Editing a minibinder against a head-tail adaptor protein

A tryptophan on a helix is the landmark of this site on the head-tail adaptor protein from Thermaceae. The site also includes strands bearing hydrophobic side chains and several arginines. The structures and binding effects described here may be plausible, but all are computed and none is measured.

Target sequence: MNNVLARIYTTKQRLDAGFRVDEIGALLLEQPAQLVSPTRPWERAAALEGIFSATLYVQSAEDLTPSDIAVTEDLASGQSRQWRILRHANSGPEWRLELASREVRRGP

Starting binder, 86 residues: SLKDWVNILFDEENKELLVKKLKKSKNPEVKKAIEKLEEIIKKAPDDPLIRFFLYHGILNIYINPEPKSIKKAIKIGEKILKEANQ

Modelled complex:
Amino acid sequence: MNNVLARIYTTKQRLDAGFRVDEIGALLLEQPAQLVSPTRPWERAAALEGIFSATLYVQSAEDLTPSDIAVTEDLASGQSRQWRILRHANSGPEWRLELASREVRRGP
Amino acid sequence: SLKDWVNILFDEENKELLVKKLKKSKNPEVKKAIEKLEEIIKKAPDDPLIRFFLYHGILNIYINPEPKSIKKAIKIGEKILKEANQ
Repeated sequence: MNNVLARIYTTKQRLDAGFRVDEIGALLLEQPAQLVSPTRPWERAAALEGIFSATLYVQSAEDLTPSDIAVTEDLASGQSRQWRILRHANSGPEWRLELASREVRRGP
Repeated sequence: SLKDWVNILFDEENKELLVKKLKKSKNPEVKKAIEKLEEIIKKAPDDPLIRFFLYHGILNIYINPEPKSIKKAIKIGEKILKEANQ
């Protein structure tokens, strides 16, 4: 069941202090998609440290291999989250995108 | 800002540079820690989220090389390795 509006992007890189830093690039796709919460124990351990994972299922004829970033807007709450796409798998029109993000630290 | 540092962990060249920098540390506790974390990474399943989290521990040592932070990074790395192999 589709529960988010997904916006899928490429990135472009710049250097900062010798490290490569990714910036949002071109929009590849915008459509409803299914975001699924993780169930594996080590994913829960990561979440306790503020590192979240999820899986995004997208039905698309577009080649999403160059995709790097997903922005998901929850259709029920309107809450948005930006994710880095760590792995792609494709079977027919279905793409499975493995996502990670971090908890945003708030100042004092 | 420092809160943006986690974004560097998505690039393999950045990960390599980070490890190189820690291996050159004059702090023997840091040098021991990076050796231990590399062992954990080698034993871990080849999963991008597991790798991301383990390198997050290395980044935390780079940002804050205090003994408490180093011990925490190793302890969390060992826990992730144990749970990933279950």

Each step edits the running best, which at first is the starting binder.

Begin with L17Y+E35K+E66D. Binder L17 rests against target F19, while neither glutamate has a steady partner on the target. Predicted binding by the variant resembles that of the running best, so the edits are dropped. Y17 still meets target F19, and its ring seems to add little to what leucine offers.

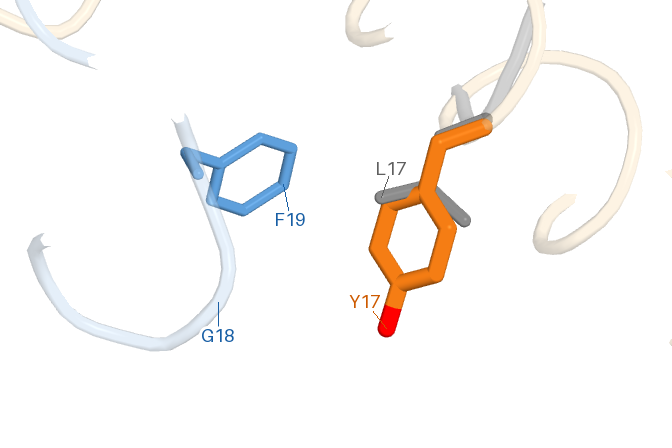
L17Y beside target G18 and F19, with the old side chain gray, the new one orange and the target's residues blue. Throughout, dashed lines are the polar contacts of just the one model drawn; the text follows the consensus of the predictions, so the two can differ.

Next comes D47N. Binder D47, in a loop, forms salt bridges with target R40 and R87, touches target W42 and lies near the like charge of target E98. The prediction reads as a probably neutral change, and D47 stays. Asparagine only grazes the arginines and the tryptophan, which suggests that aspartate's bridges bring little net benefit.

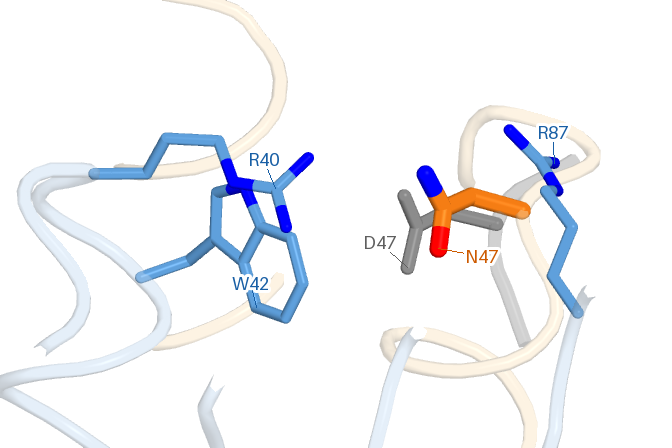
D47N with target R40, W42 and R87.

Now take N14Y+L49V. In the binder's first helix, N14 touches target F19 and R20 and hydrogen-bonds to the R20 backbone. In its third helix, L49 lies against target W42, E43, S53 and L86. Think of the pair as a predicted downgrade to binding, and discard it. The variant cannot be placed reliably on the target. A lost hydrogen bond or a shorter hydrophobic side chain could be responsible, but the two edits cannot be separated.

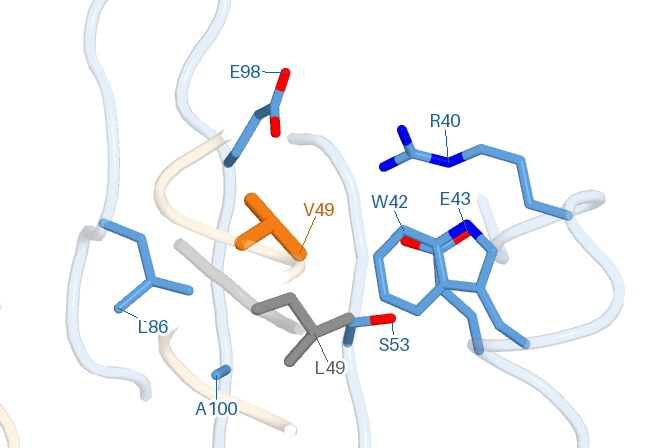
L49V amid target residues including W42, E43, S53 and L86.

D47L puts a hydrophobic side chain in place of the aspartate that bridges target R40 and R87. Set against the running best, the variant is modelled as an equivalent binder and is not kept. Leucine retains only the contact with target W42, where hydrophobic packing may make up for the missing bridges.

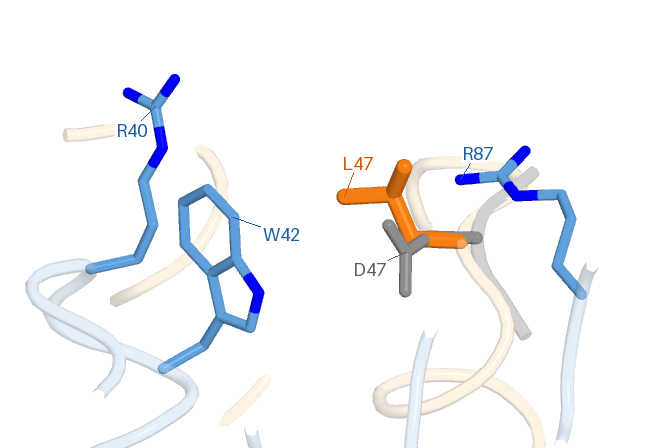
D47L with target R40, W42 and R87.

I50W enlarges a residue of the binder's third helix that leans on target W42. On assessment, the binder is expected to perform like the running best, so I50 remains. The new tryptophan touches that same target residue, and its extra bulk apparently finds nothing more to do.

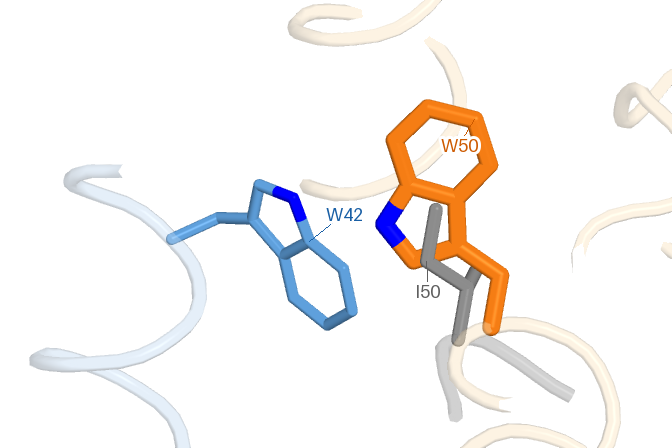
I50W next to target W42.

D47E adds one methylene to the binder acid that pairs with target R40 and R87. Computed binding surpasses that of the running best, and E47 is carried forward. Glutamate has the same partners, including target W42, and is still near target E98, so the contacts alone do not explain the gain. Its longer reach may give the salt bridges better geometry.

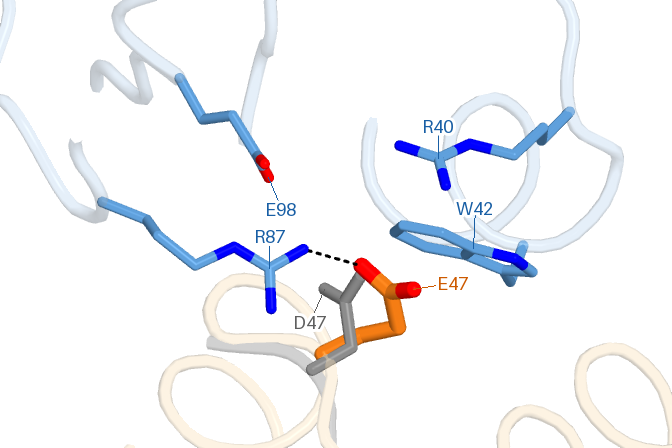
D47E among target R40, W42, R87 and E98.

E47K reverses the charge facing those two target arginines. The forecast is a probably worse binder, so E47 stays. No dependable bound arrangement emerges, but repulsion between lysine and the arginines is a reasonable inference.

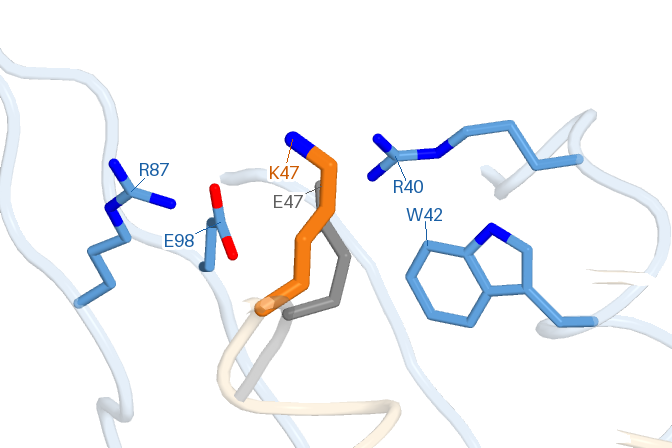
E47K with target R40, W42, R87 and E98.

L17A trims the first-helix leucine that touches target F19. Think of it as a neutral edit for predicted binding, and leave L17 in place. Alanine makes no lasting contact, so this piece of the packing around target F19 looks dispensable.

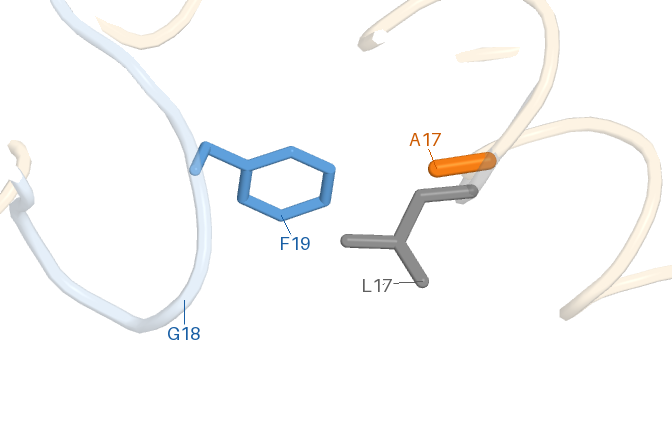
L17A near target G18 and F19.

The next step is L9F+N60D+I80L. Binder L9, in a loop, and N60, in the third helix, have no steady target contacts, while I80 in the fourth helix brushes target W42, A45 and A46. The variant is predicted to be a stronger binder than the running best, and all three edits are kept. F9 settles against target D22 and R84, D60 forms a salt bridge with target R102, and L80 skims target W42. Nearby, binder D11 trades a hydrogen bond to target Q13 for a bridge to target R20. The ring and the acid could each help, but this step cannot divide the credit.

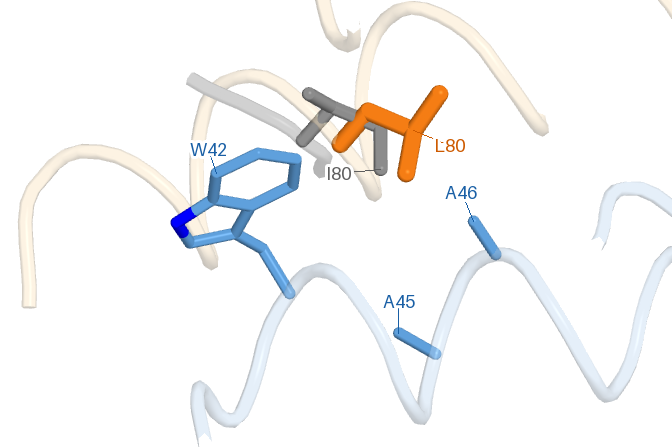
I80L beside target W42, A45 and A46.

E47R replaces the loop glutamate, which in the current model bridges only target R87. The binder is computed to underperform the running best, and the edit is dropped. Arginine finds no stable partner. As with lysine, a positive charge seems ill suited to this arginine-bearing patch.

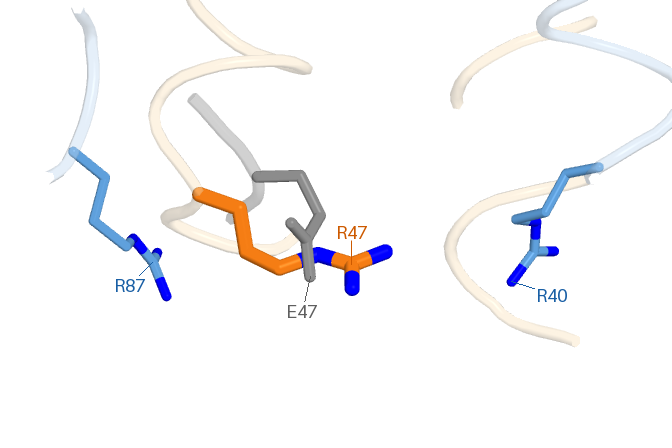
E47R with target R40 and R87.

F9L removes the ring lying against target D22 and R84, leaving binder D60 and L80 in place. Predicted binding trails that of the running best, so F9 stays. Leucine loses both contacts, and several neighbouring binder residues return to their earlier partners. This isolates a contribution from F9, perhaps because a broad, flat ring lies well against an arginine side chain.

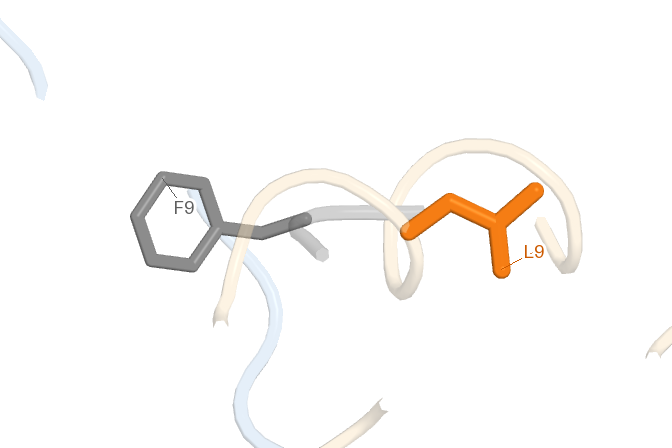
F9L, with the old binder laid onto the new pose and no target residue close enough to draw.

W5K changes a binder loop tryptophan that touches target F19 and V21. The computed verdict is probably a neutral change, and W5 is retained. Lysine holds no steady contact, which suggests that the tryptophan's packing contributes little.

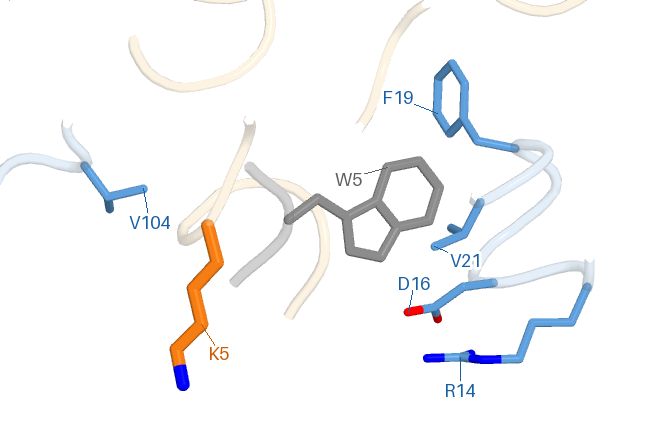
W5K with target R14, D16, F19, V21 and V104.

W5F+F9L shrinks both loop aromatics, the first on target F19 and V21 and the second on target D22 and R84. Count the pair as an expected downgrade to binding, and keep neither. Both new side chains lack a steady hold on the target. Since F9L alone is also unfavorable and position 5 tolerates lysine, the loss of F9 is the likelier cause.

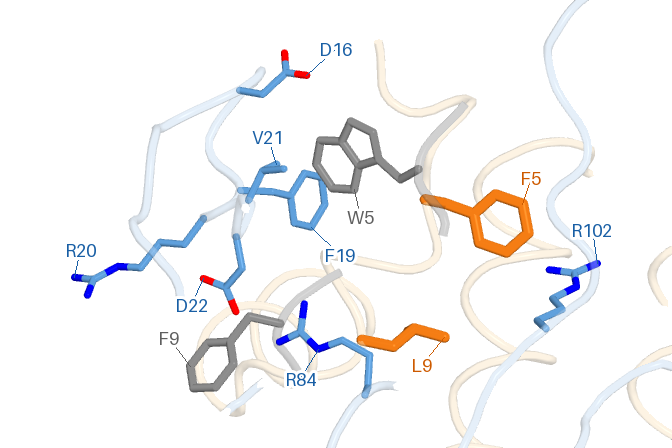
W5F+F9L with target residues including F19, V21, D22 and R84.

L49F edits the third-helix leucine, which now touches target E43, S53 and L86. Set against the running best, the variant is modelled as a stronger binder and takes its place. Phenylalanine keeps those partners and adds target W42, A46, I51, F52 and A100. The ring appears to fill a largely hydrophobic hollow between the target's helix and strands that leucine only partly occupies.

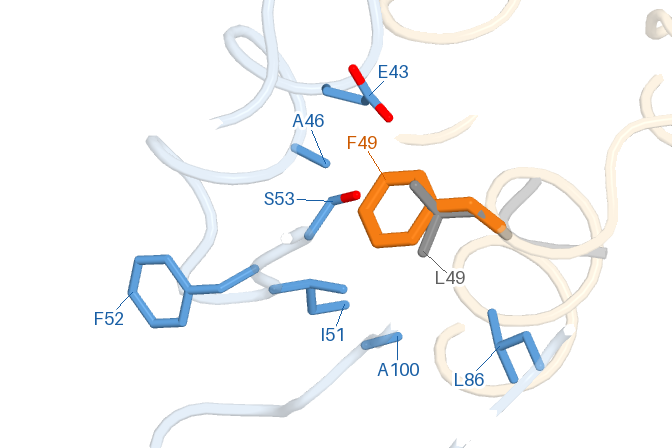
L49F among target E43, A46, I51, F52, S53, L86 and A100.

Consider V6E+F52Y. Binder V6, in a loop, touches target R102, and binder F52, in the third helix, covers target I51, L86, A100 and S101. On assessment, the binder is predicted to outperform the running best, and both edits go forward. Y52 keeps the same partners, while E6 only brushes target R102 and V104. Elsewhere, salt bridges appear from binder D4 to target R14 and from binder D60 to target R105. Better charge matching may be the reason, though neither edit is tested alone.

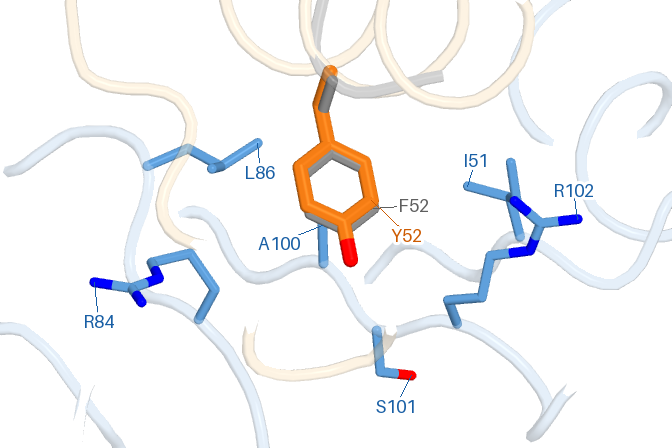
F52Y with target I51, R84, L86, A100, S101 and R102.

F49L takes away the ring seated among target E43, A46, I51, F52, S53, L86 and A100. Modelled binding falls far behind that of the running best, so F49 stays. Of those partners, leucine reaches only E43 and S53, and binder Y52 also loses target S101. This supports the idea that the hollow needs a large side chain to fill it.

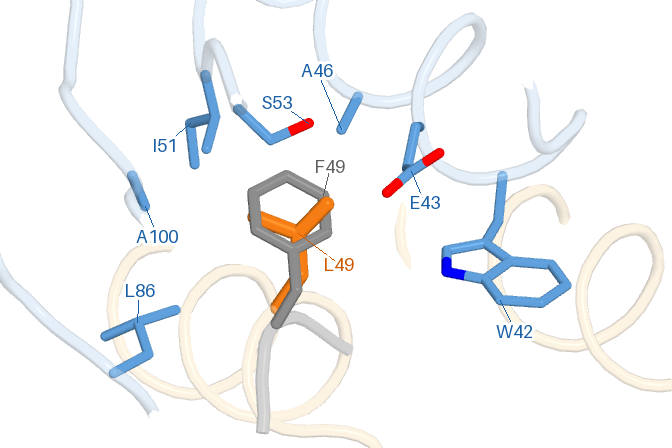
F49L amid target residues including E43, A46, I51, S53 and L86.

E47D+K72T shortens the acid bridging target R40 and R87 and replaces a fourth-helix lysine that grazes target E49. The prediction marks this as probably a far worse binder, and both edits are discarded. D47 scarcely reaches the arginines, and T72 has no steady contact. Binder F53 also loses target E49, and binder D60 its bridge to target R105. The shorter acid is a plausible cause, given the earlier preference for glutamate, but K72T may share the blame.

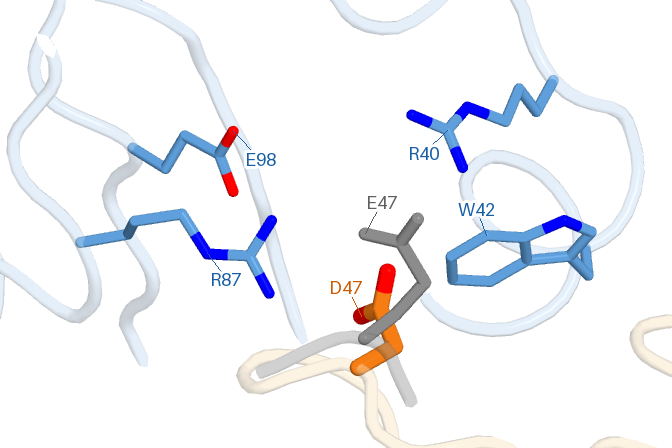
E47D with target R40, W42, R87 and E98.

D46G removes a binder loop side chain that only just meets target R87. Think of it as neutral for computed binding, which leaves the running best unchanged. Glycine has no lasting target contact, and there was apparently little here to lose.

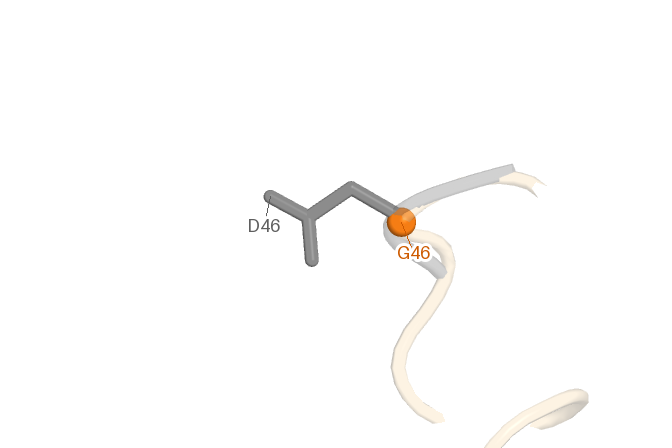
D46G, with no target residue near enough to be drawn.

The best design overall carries V6E+L9F+D47E+L49F+F52Y+N60D+I80L. It is predicted to bind far better than the start, and its interface is modelled with confidence.

Final sequence: SLKDWENIFFDEENKELLVKKLKKSKNPEVKKAIEKLEEIIKKAPDEPFIRYFLYHGILDIYINPEPKSIKKAIKIGEKLLKEANQ

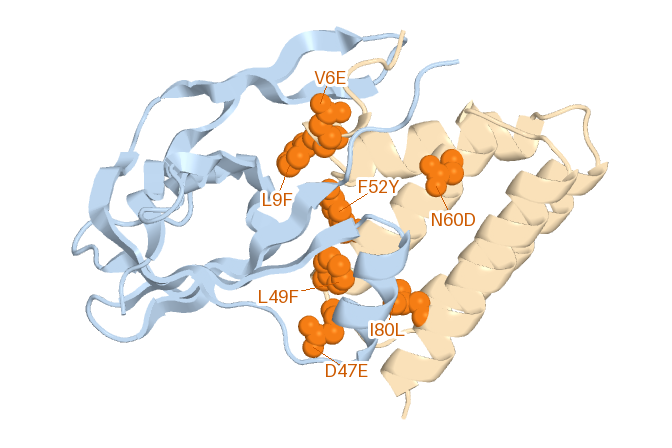
The whole final complex, with the target pale blue, the binder pale orange and the side chains that differ from the start as orange spheres.

For this target, the predictions most clearly favor three binder side chains. Phenylalanine at 49 fills the space by target A46, I51, L86 and A100. Phenylalanine at 9 lies against target D22 and R84. Glutamate at 47 reaches target R40 and R87. Binder E6, Y52, D60 and L80 belong to favored combinations, though their separate worth is unknown. Of these, Y52 covers the target's hydrophobic strand surface, and D60 pairs with target R102 and R105.

The predictions argue against leucine at binder position 9 or 49, a positive charge at 47, and the pairs N14Y+L49V and E47D+K72T. They are indifferent to the single edits tried at binder positions 5, 17, 46 and 50, and a bigger ring that only meets target F19 or W42 again brings no evident gain. What they favor is aromatic bulk where it reaches new partners, together with acids long enough to meet the target's arginines.